# Shaping a minibinder against a hemerythrin-like protein

A methionine lies at the heart of this site, on a helical surface bordered by arginines and a proline-rich loop. The target is a hemerythrin-like domain-containing protein from an unclassified Azospirillum, and the binder is a 63-residue minibinder.

Target sequence: MHVGLRVIRDEHRTLAAVVDGLSVLAQRMAGGQDRPDFPLLEAIIAYIEGFPARLHHPKEDSVLFPAVQRRTRDLDDTIAELHRQHEEDYERVTRLRAGLARWQADPAEAAAFAADARDYARFTMHHMTIEESRILHALPALLTEEDWTEIDRAFDANQDPMTAPELTSDYAKLFQRIVLLAPAPVGLG

Starting binder: MTKKEEKLFKELKKYFKKEGIKLSEKQMKEVKKEFPSLVKNFMENNEIEMVALIVMYFLDSKE

The two are predicted to dock like this:
């Protein structure tokens, strides 16, 4: 398996664990099973604002999807929808940030934030399911070795702060908590 | 499969049909066979989108 494909799938798996963890933690904190931990929720949202939007999605939009479109027109509608969902992700993450701030100022906002976090996790998992099933499945038969060289370079494994070998202690603690919550094979759960 | 697992598998098939996700006959048989194991650790609030993604990861591992 090409390195770029493994990196894409690893980034998807990490993001799935993170958004599932956000949803589960928000529900538990809003429901009173856990004490609210706003620094933790802020760290999760900061990761989501940074890595998917700044590193993962642009590599898909600027390298992966164009490579697919050079080889076939059959996935153009799917790619257009996935690109639209990358834009929708920005709006949803902005709403999550605002909702967290409202909850910090008013405990009555907890349930609304938890609902938004759950909806975001569902949106993100759906997005990745479409990419996995329609785009990534097709790549081995579709792409040339030149395409793979370009993709392998763009999807360098050291870019994800959650899985990078040089993890900061903040992200290491975050990842440990999240991985224990997510069900296998997404997490260790 | 339990009644709960059968209901969830039915929901998964509806999701795949709605989203235009096409699995081969072989892939669908493999997913159905392993489905109890794939959803074993799910909480009561199993989101169909998460189930679908787990199934995709399972199918990737068969490559």
């Amino acid at each position: 398996m090409h390195v770029g494909l493994r990196v894409i799938r690893d980034e998807h798996r990490t993001l799935a664990a993170v958004v599932d963890g956000l949803s589960v933690l928000a529900q538990r904190m809003a429901g009173g099973q856990d004490r609210p931990d706003f620094p933790l929720l802020e760290a999760i949202i900061a990761y989501i604002e940074g890595f998917p939007a700044r590193l993962h999605h642009p590599k898909e939009d600027s390298v992966l999807f164009p490579a697919v479109q050079r080889r076939t027109r059959d996935l153009d509608d799917t790619i257009a929808e996935l690109h639209r969902q990358h834009e929708e992700d920005y709006e949803r993450v902005t709403r999550l940030r605002a909702g967290l701030a409202r909850w910090q100022a008013d405990p009555a906002e907890a349930a609304a934030f938890a609902a938004d976090a759950r909806d975001y996790a569902r949106f993100t998992m759906h997005h990745m399911t479409i990419e996995e099933s329609r785009i990534l499945h097709a790549l081995p038969a579709l792409l040339t070795e030149e395409d793979w060289t370009e993709i392998d370079r763009a999807f360098d494994a050291n870019q994800d702060p959650m899985t990078a070998p040089e993890l900061t202690s903040d992200y290491a603690k975050l990842f440990q908590r999240i991985v224990l919550l997510a069900p296998a094979p997404v997490g260790l759960g | 499969m339990t009644k709960k697992e059968e209901k969830l598998f039915k929901e998964l098939k509806k999701y795949f049909k709605k989203e235009g996700i096409k699995l081969s006959e072989k892939q669908m048989k493999e997913v159905k066979k392993e489905f109890p194991s794939l959803v074993k650790n799910f909480m009561e609030n199993n989101e169909i989108e998460m189930v679908a993604l787990i199934v995709m990861y399972f199918l990737d591992s068969k490559e």

All structures and binding effects here come from computation, not experiment. Each round mutates the incumbent, the best binder so far. Residues with three-letter names belong to the target unless marked as the binder's.

## Round 1

What happens on changing phenylalanine 16 to tyrosine and leucine 53 to tyrosine? The phenylalanine has no lasting target contact, while the leucine, in helix 3, rests against Met125 and Met128.

Predicted binding is improved, and both mutations are kept. The binder's Tyr53 retains the methionines and adds Ala16 and Val186, suggesting that its ring fills more of a nonpolar patch. Position 16 stays off the interface, though it could contribute indirectly.

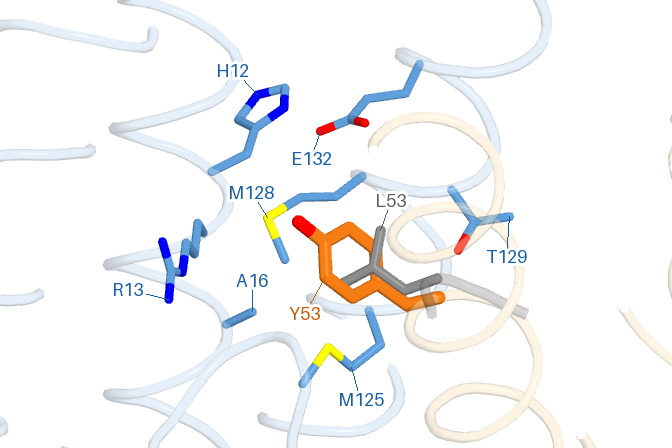
Leucine 53 to tyrosine near Ala16, Met125 and Met128, with the old side chain gray, the new one orange and target residues blue. These views use one predicted model apiece and draw its polar contacts as dashes; the description keeps to bonds found in a majority of the models.

## Round 2

How about glutamate 47 to alanine, tyrosine 53 to leucine and aspartate 60 to tyrosine? The loop glutamate forms salt bridges with Arg118 and Arg122, the tyrosine covers the methionine patch, and the aspartate touches Arg9.

The variant comes out far behind in the prediction. Position 60 gains hydrogen bonding to Glu132, but that apparently cannot offset the lost bridges and the leucine's failure to reach Ala16 and Val186.

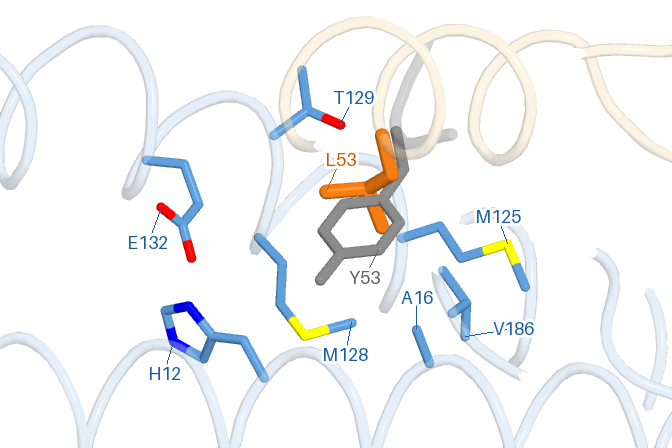
Tyrosine 53 to leucine, with Ala16, Met125, Met128 and Val186.

## Round 3

What follows from changing tyrosine 15 to phenylalanine and methionine 50 to leucine? The tyrosine, in helix 1, hydrogen-bonds to His126, and the methionine touches Asp20, Ala121 and Met125.

The pair is expected to hurt. Phenylalanine meets His126 but lacks the hydroxyl needed for bonding, and leucine reaches only Met125. Either loss could matter.

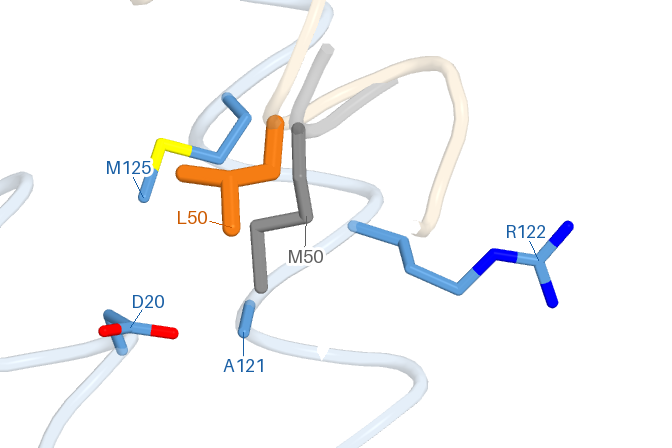
Methionine 50 to leucine beside Asp20, Ala121 and Met125.

## Round 4

What about tyrosine 16 to leucine, glycine 20 to alanine and isoleucine 21 to threonine? The tyrosine is off the interface; in the following loop, the glycine grazes Arg134 and the isoleucine touches Ser133.

Predicted binding is greatly reduced, and the binder cannot be placed reliably. A disturbed fold or turn is possible, but there are no trustworthy contacts to judge by.

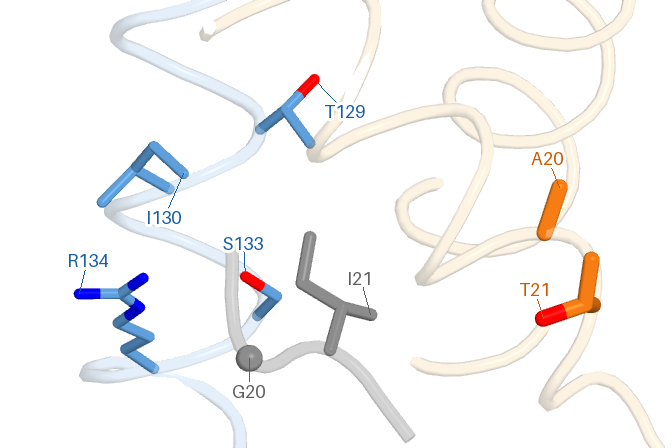
Isoleucine 21 to threonine and glycine 20 to alanine, overlaid on the incumbent's pose near Ser133 and Arg134.

## Round 5

How does the binder respond to tyrosine 16 to phenylalanine with glutamate 47 to alanine? Only the glutamate steadily engages the target, at Arg118 and Arg122.

This is predicted to be strongly deleterious, leaving no dependable model of the complex. The same alanine appears in round 2, which casts suspicion on it without isolating it.

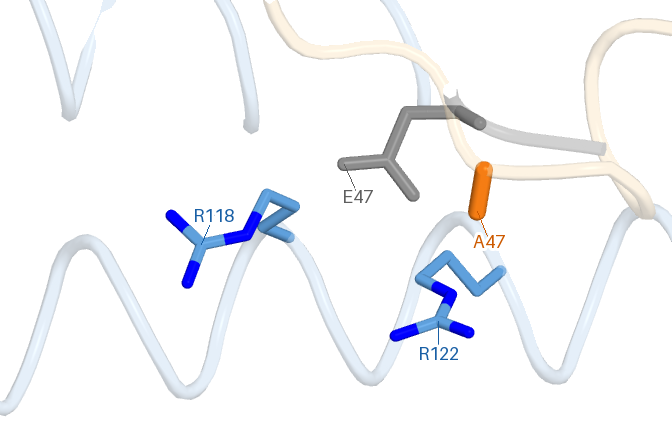
Glutamate 47 to alanine beside Arg118 and Arg122.

## Round 6

What comes of isoleucine 21 to glutamine and tyrosine 53 to tryptophan? The isoleucine lies against Ser133, and the tyrosine against Ala16, Met125, Met128 and Val186.

The mutations are predicted to weaken binding sharply. The binder's position becomes uncertain, so crowding by the larger ring is only a guess.

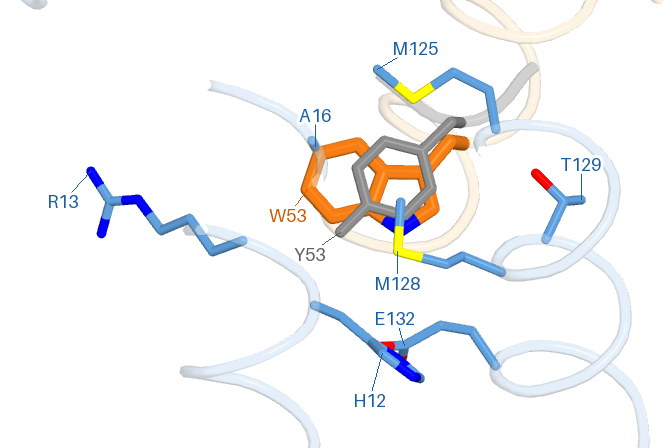
Tyrosine 53 to tryptophan among Ala16, Met125 and Met128.

## Round 7

Where do glutamate 19 to asparagine, isoleucine 21 to leucine and tyrosine 53 to isoleucine lead? The glutamate touches His126 and Ile130 and bonds with Arg134, while the others meet Ser133 and the methionine patch, respectively.

In the prediction, the variant falls far behind. Position 21 keeps Ser133, but position 19 retains only Ile130. Position 53 gains Thr129 while losing Ala16 and Val186, perhaps because a branched chain lacks the ring's reach.

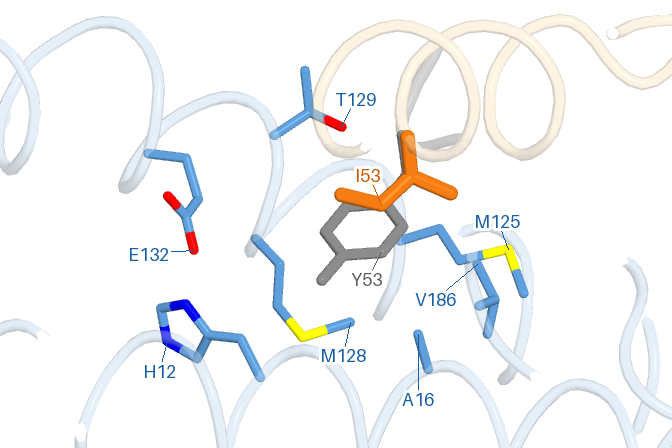
Tyrosine 53 to isoleucine, with Ala16, Met125, Met128 and Thr129.

## Round 8

What if the end of helix 3 takes tyrosine 57 to threonine, aspartate 60 to leucine and serine 61 to aspartate? The tyrosine contacts Arg13, Pro185 and Val186, the aspartate touches Arg9 near the like-charged Glu132, and the serine has no regular partner.

The set is predicted to be beneficial and joins the incumbent. Threonine keeps Pro185 and bonds to Arg9 through the backbone, leucine lies against Glu132 and His137, and the new aspartate forms salt bridges with Arg9 and Arg13. Shifting the negative charge along the helix plausibly relieves repulsion while engaging the arginines.

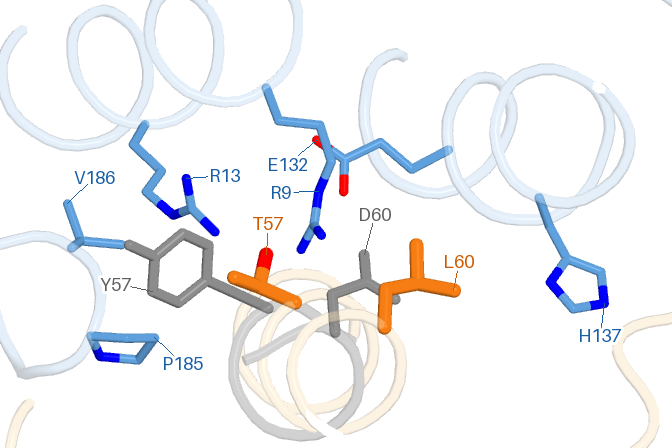
Tyrosine 57 to threonine and aspartate 60 to leucine, with Arg9, Arg13, Glu132 and His137.

## Round 9

What is the effect of glutamate 19 to arginine, glutamate 49 to methionine and aspartate 61 to serine? The first meets His126, Ile130 and Arg134, the second pairs with Arg122, and the third with Arg9 and Arg13.

Predicted binding is severely reduced, with no credible placement for the binder. Stripping acids from a surface that faces arginines probably spoils the charge match.

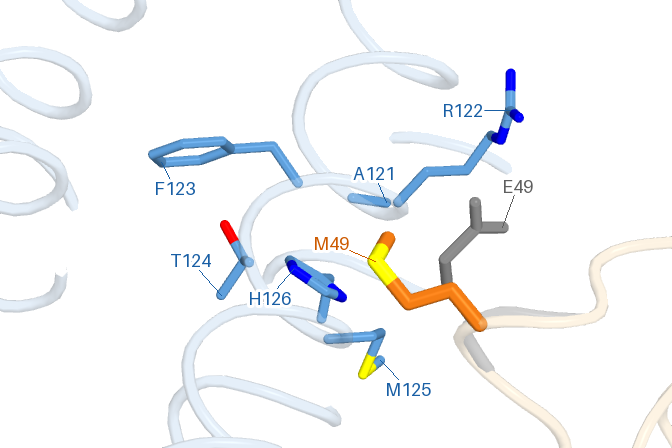
Glutamate 49 to methionine, superimposed on the incumbent's pose near Arg122, Met125 and His126.

## Round 10

How do phenylalanine 42 to aspartate and alanine 52 to arginine fare? The loop phenylalanine leans on Pro183, and the alanine just brushes Thr129.

They are expected to hurt considerably. Arginine still only skims Thr129, while aspartate gives up Pro183 and sits near Asp20. Repulsion between those acids may contribute, as may bulk at position 52.

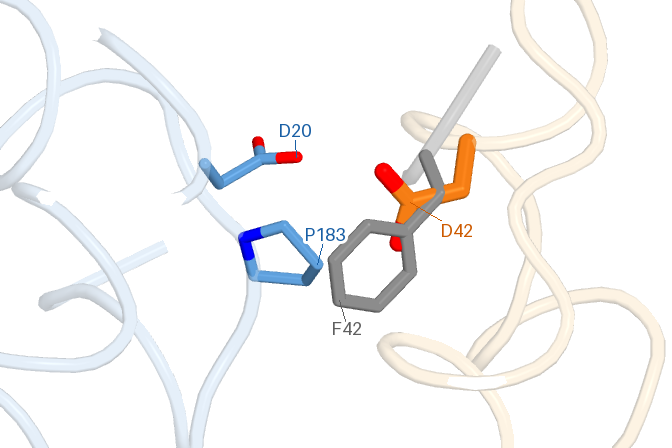
Phenylalanine 42 to aspartate, with Asp20 and Pro183.

## Round 11

What about glutamate 19 to tyrosine, methionine 50 to phenylalanine and tyrosine 53 to isoleucine? The glutamate has a backbone hydrogen bond with Arg134, the methionine touches Asp20 and Met125, and the tyrosine spans the methionine patch to bond with Arg13's backbone.

This combination is predicted to weaken binding. Phenylalanine keeps the same partners, but the Arg134 and Arg13 bonds disappear, and isoleucine again misses Ala16 and Val186. Shorter reach at position 53 is a plausible contributor.

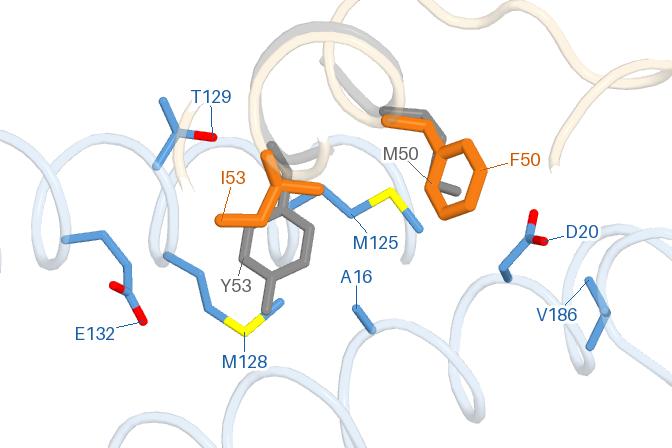
Tyrosine 53 to isoleucine and methionine 50 to phenylalanine near Asp20, Met125 and Met128.

## Round 12

What results from asparagine 45 to glutamate, methionine 50 to lysine and alanine 52 to glycine? The loop asparagine hydrogen-bonds to Asp20, the methionine meets Asp20 and Met125, and the alanine hardly reaches Thr129.

The variant comes out ahead in the prediction and becomes the incumbent. Glutamate has no steady partner and glycine stays marginal, but lysine forms a salt bridge with Asp20 while still touching Met125. A hydrocarbon stem with a charged tip seems suited to this mixed surface, though the lysine is not tested alone.

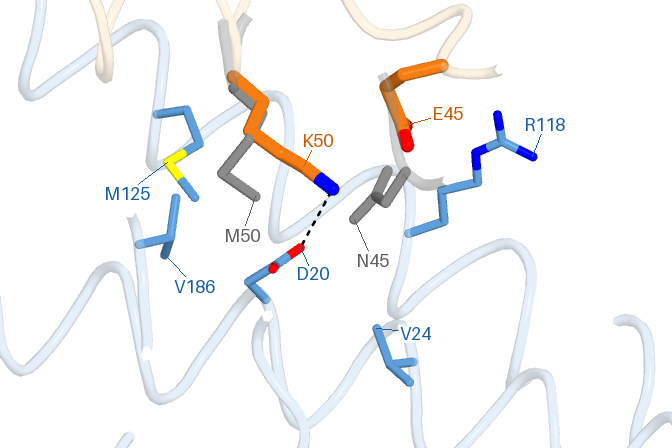
Methionine 50 to lysine and asparagine 45 to glutamate, with Asp20, Met125 and Val186.

## Round 13

How much changes with tyrosine 15 to phenylalanine, tyrosine 53 to isoleucine and isoleucine 54 to valine? The tyrosines bond to His126 and Arg13's backbone, respectively, and the isoleucine contacts Pro185 and Val186.

The set is predicted to be highly deleterious. Those hydrogen bonds vanish, position 53 loses Ala16, and valine reaches only Pro185. The small losses probably add up.

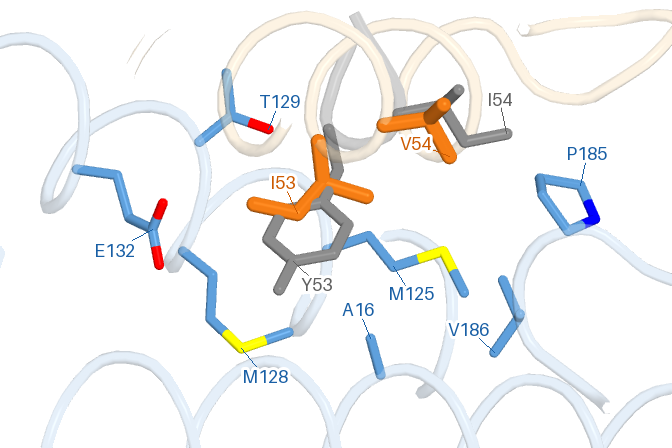
Tyrosine 53 to isoleucine and isoleucine 54 to valine near Ala16, Met125, Pro185 and Val186.

## Round 14

What follows glutamate 19 to valine, phenylalanine 42 to valine and methionine 56 to alanine? The glutamate meets His126, Ile130 and Arg134, the phenylalanine lies along Pro183 to Pro185, and the methionine touches Ser133.

Predicted binding is essentially unchanged, so the incumbent stays. Position 19 keeps its backbone bond with Arg134, position 42 leaves the interface, and alanine meets Thr129. The lost contacts may be dispensable, or offset by gains elsewhere.

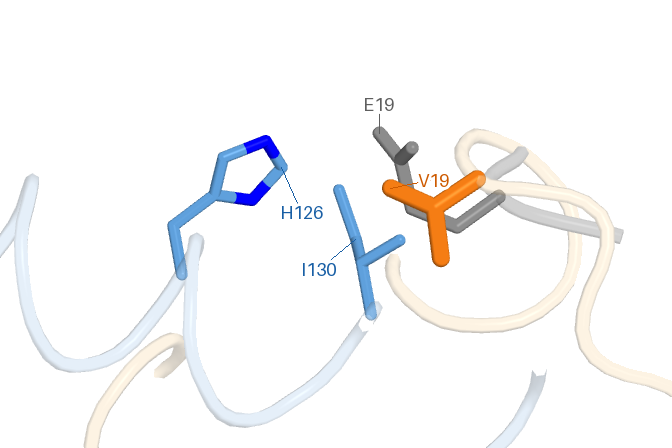
Glutamate 19 to valine beside His126 and Ile130.

## Round 15

How does helix 3 take glutamate 49 to lysine, tyrosine 53 to histidine and isoleucine 54 to valine? These residues engage Arg122, the methionine patch and the proline-rich loop, in that order.

Predicted binding is much reduced. Lysine stays beside Arg122, likely turning attraction into repulsion. Histidine bonds to Glu132 but loses Ala16 and Arg13, and valine has no lasting target contact.

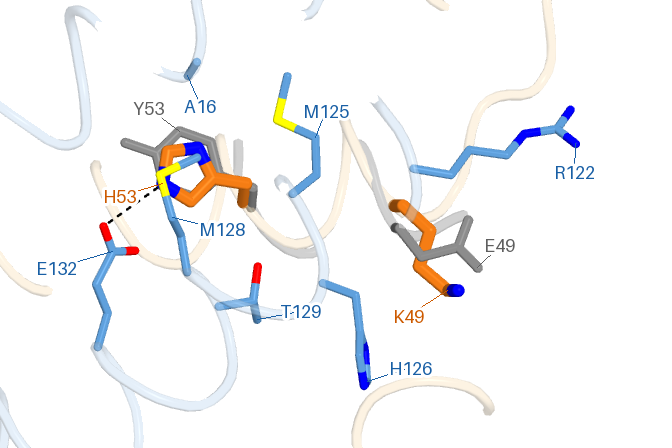
Tyrosine 53 to histidine and glutamate 49 to lysine, with Arg122, Met125 and Glu132.

## Round 16

What do glutamate 47 to asparagine and methionine 56 to alanine do together? The glutamate bridges to Arg118 and touches Arg122, while the methionine rests on Ser133.

They are predicted to strengthen binding, and both are carried forward. Asparagine keeps Arg122, the binder's neighboring Asn46 gains a backbone hydrogen bond with that arginine, and alanine settles against Thr129. Position 47 apparently needs no charge, and a smaller residue at 56 may let the helix sit more snugly.

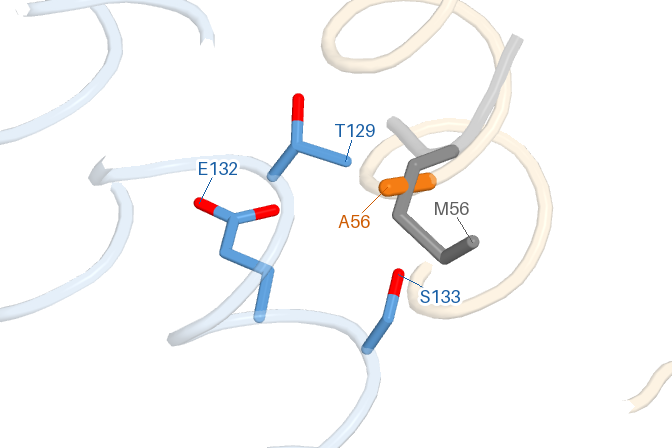
Methionine 56 to alanine near Thr129, Glu132 and Ser133.

## Round 17

What happens with glutamate 49 to valine, aspartate 61 to glycine and glutamate 63 to methionine? The first two form salt bridges with Arg122 and Arg9, respectively, and the terminal glutamate hydrogen-bonds to His137.

These mutations are expected to hurt badly, and no reliable complex emerges. As in round 9, lost charge pairing is a reasonable inference.

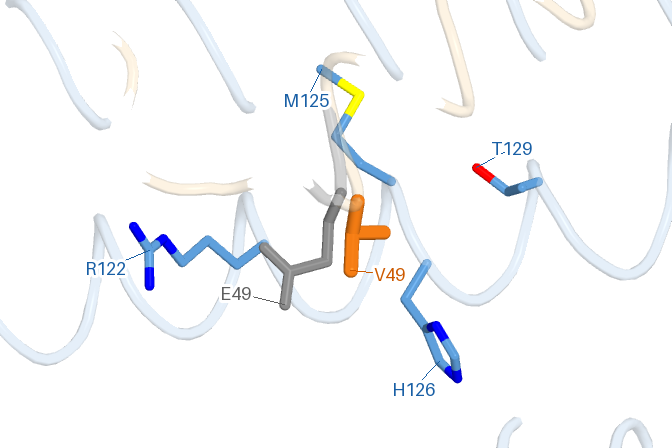
Glutamate 49 to valine, placed on the incumbent's pose beside Arg122, Met125 and His126.

## What this target wants

The best design is that of round 16, which comes out far ahead of the start in the prediction and has a confidently modelled interface.

Final binder: MTKKEEKLFKELKKYYKKEGIKLSEKQMKEVKKEFPSLVKNFMEENNIEKVGYIVATFLLDKE

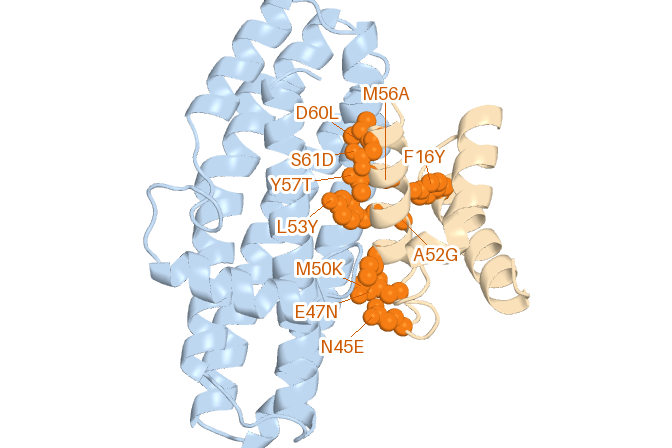
The final complex, with the target pale blue, the binder pale orange and side chains that differ from the start as orange spheres.

Because mutations come in groups, preferences at single positions remain inferences. The predictions favor an interface carried by binder helix 3, with tyrosine at 53 over Ala16, Met125 and Met128, and isoleucine at 54 against the proline-rich loop. Around this center they favor complementary charges: acids at 49 and 61 for Arg122 and Arg9, and lysine at 50 for Asp20. Alanine at 56, threonine at 57 and leucine at 60 complete the face, supported by tyrosine at 15 bonding to His126 and asparagine at 47 beside Arg122.

The predictions disfavor combinations that replace the binder's Tyr53 or Tyr15, remove its acids at 49 and 61, trim position 47 to alanine, or put aspartate at 42 beside the target's Asp20.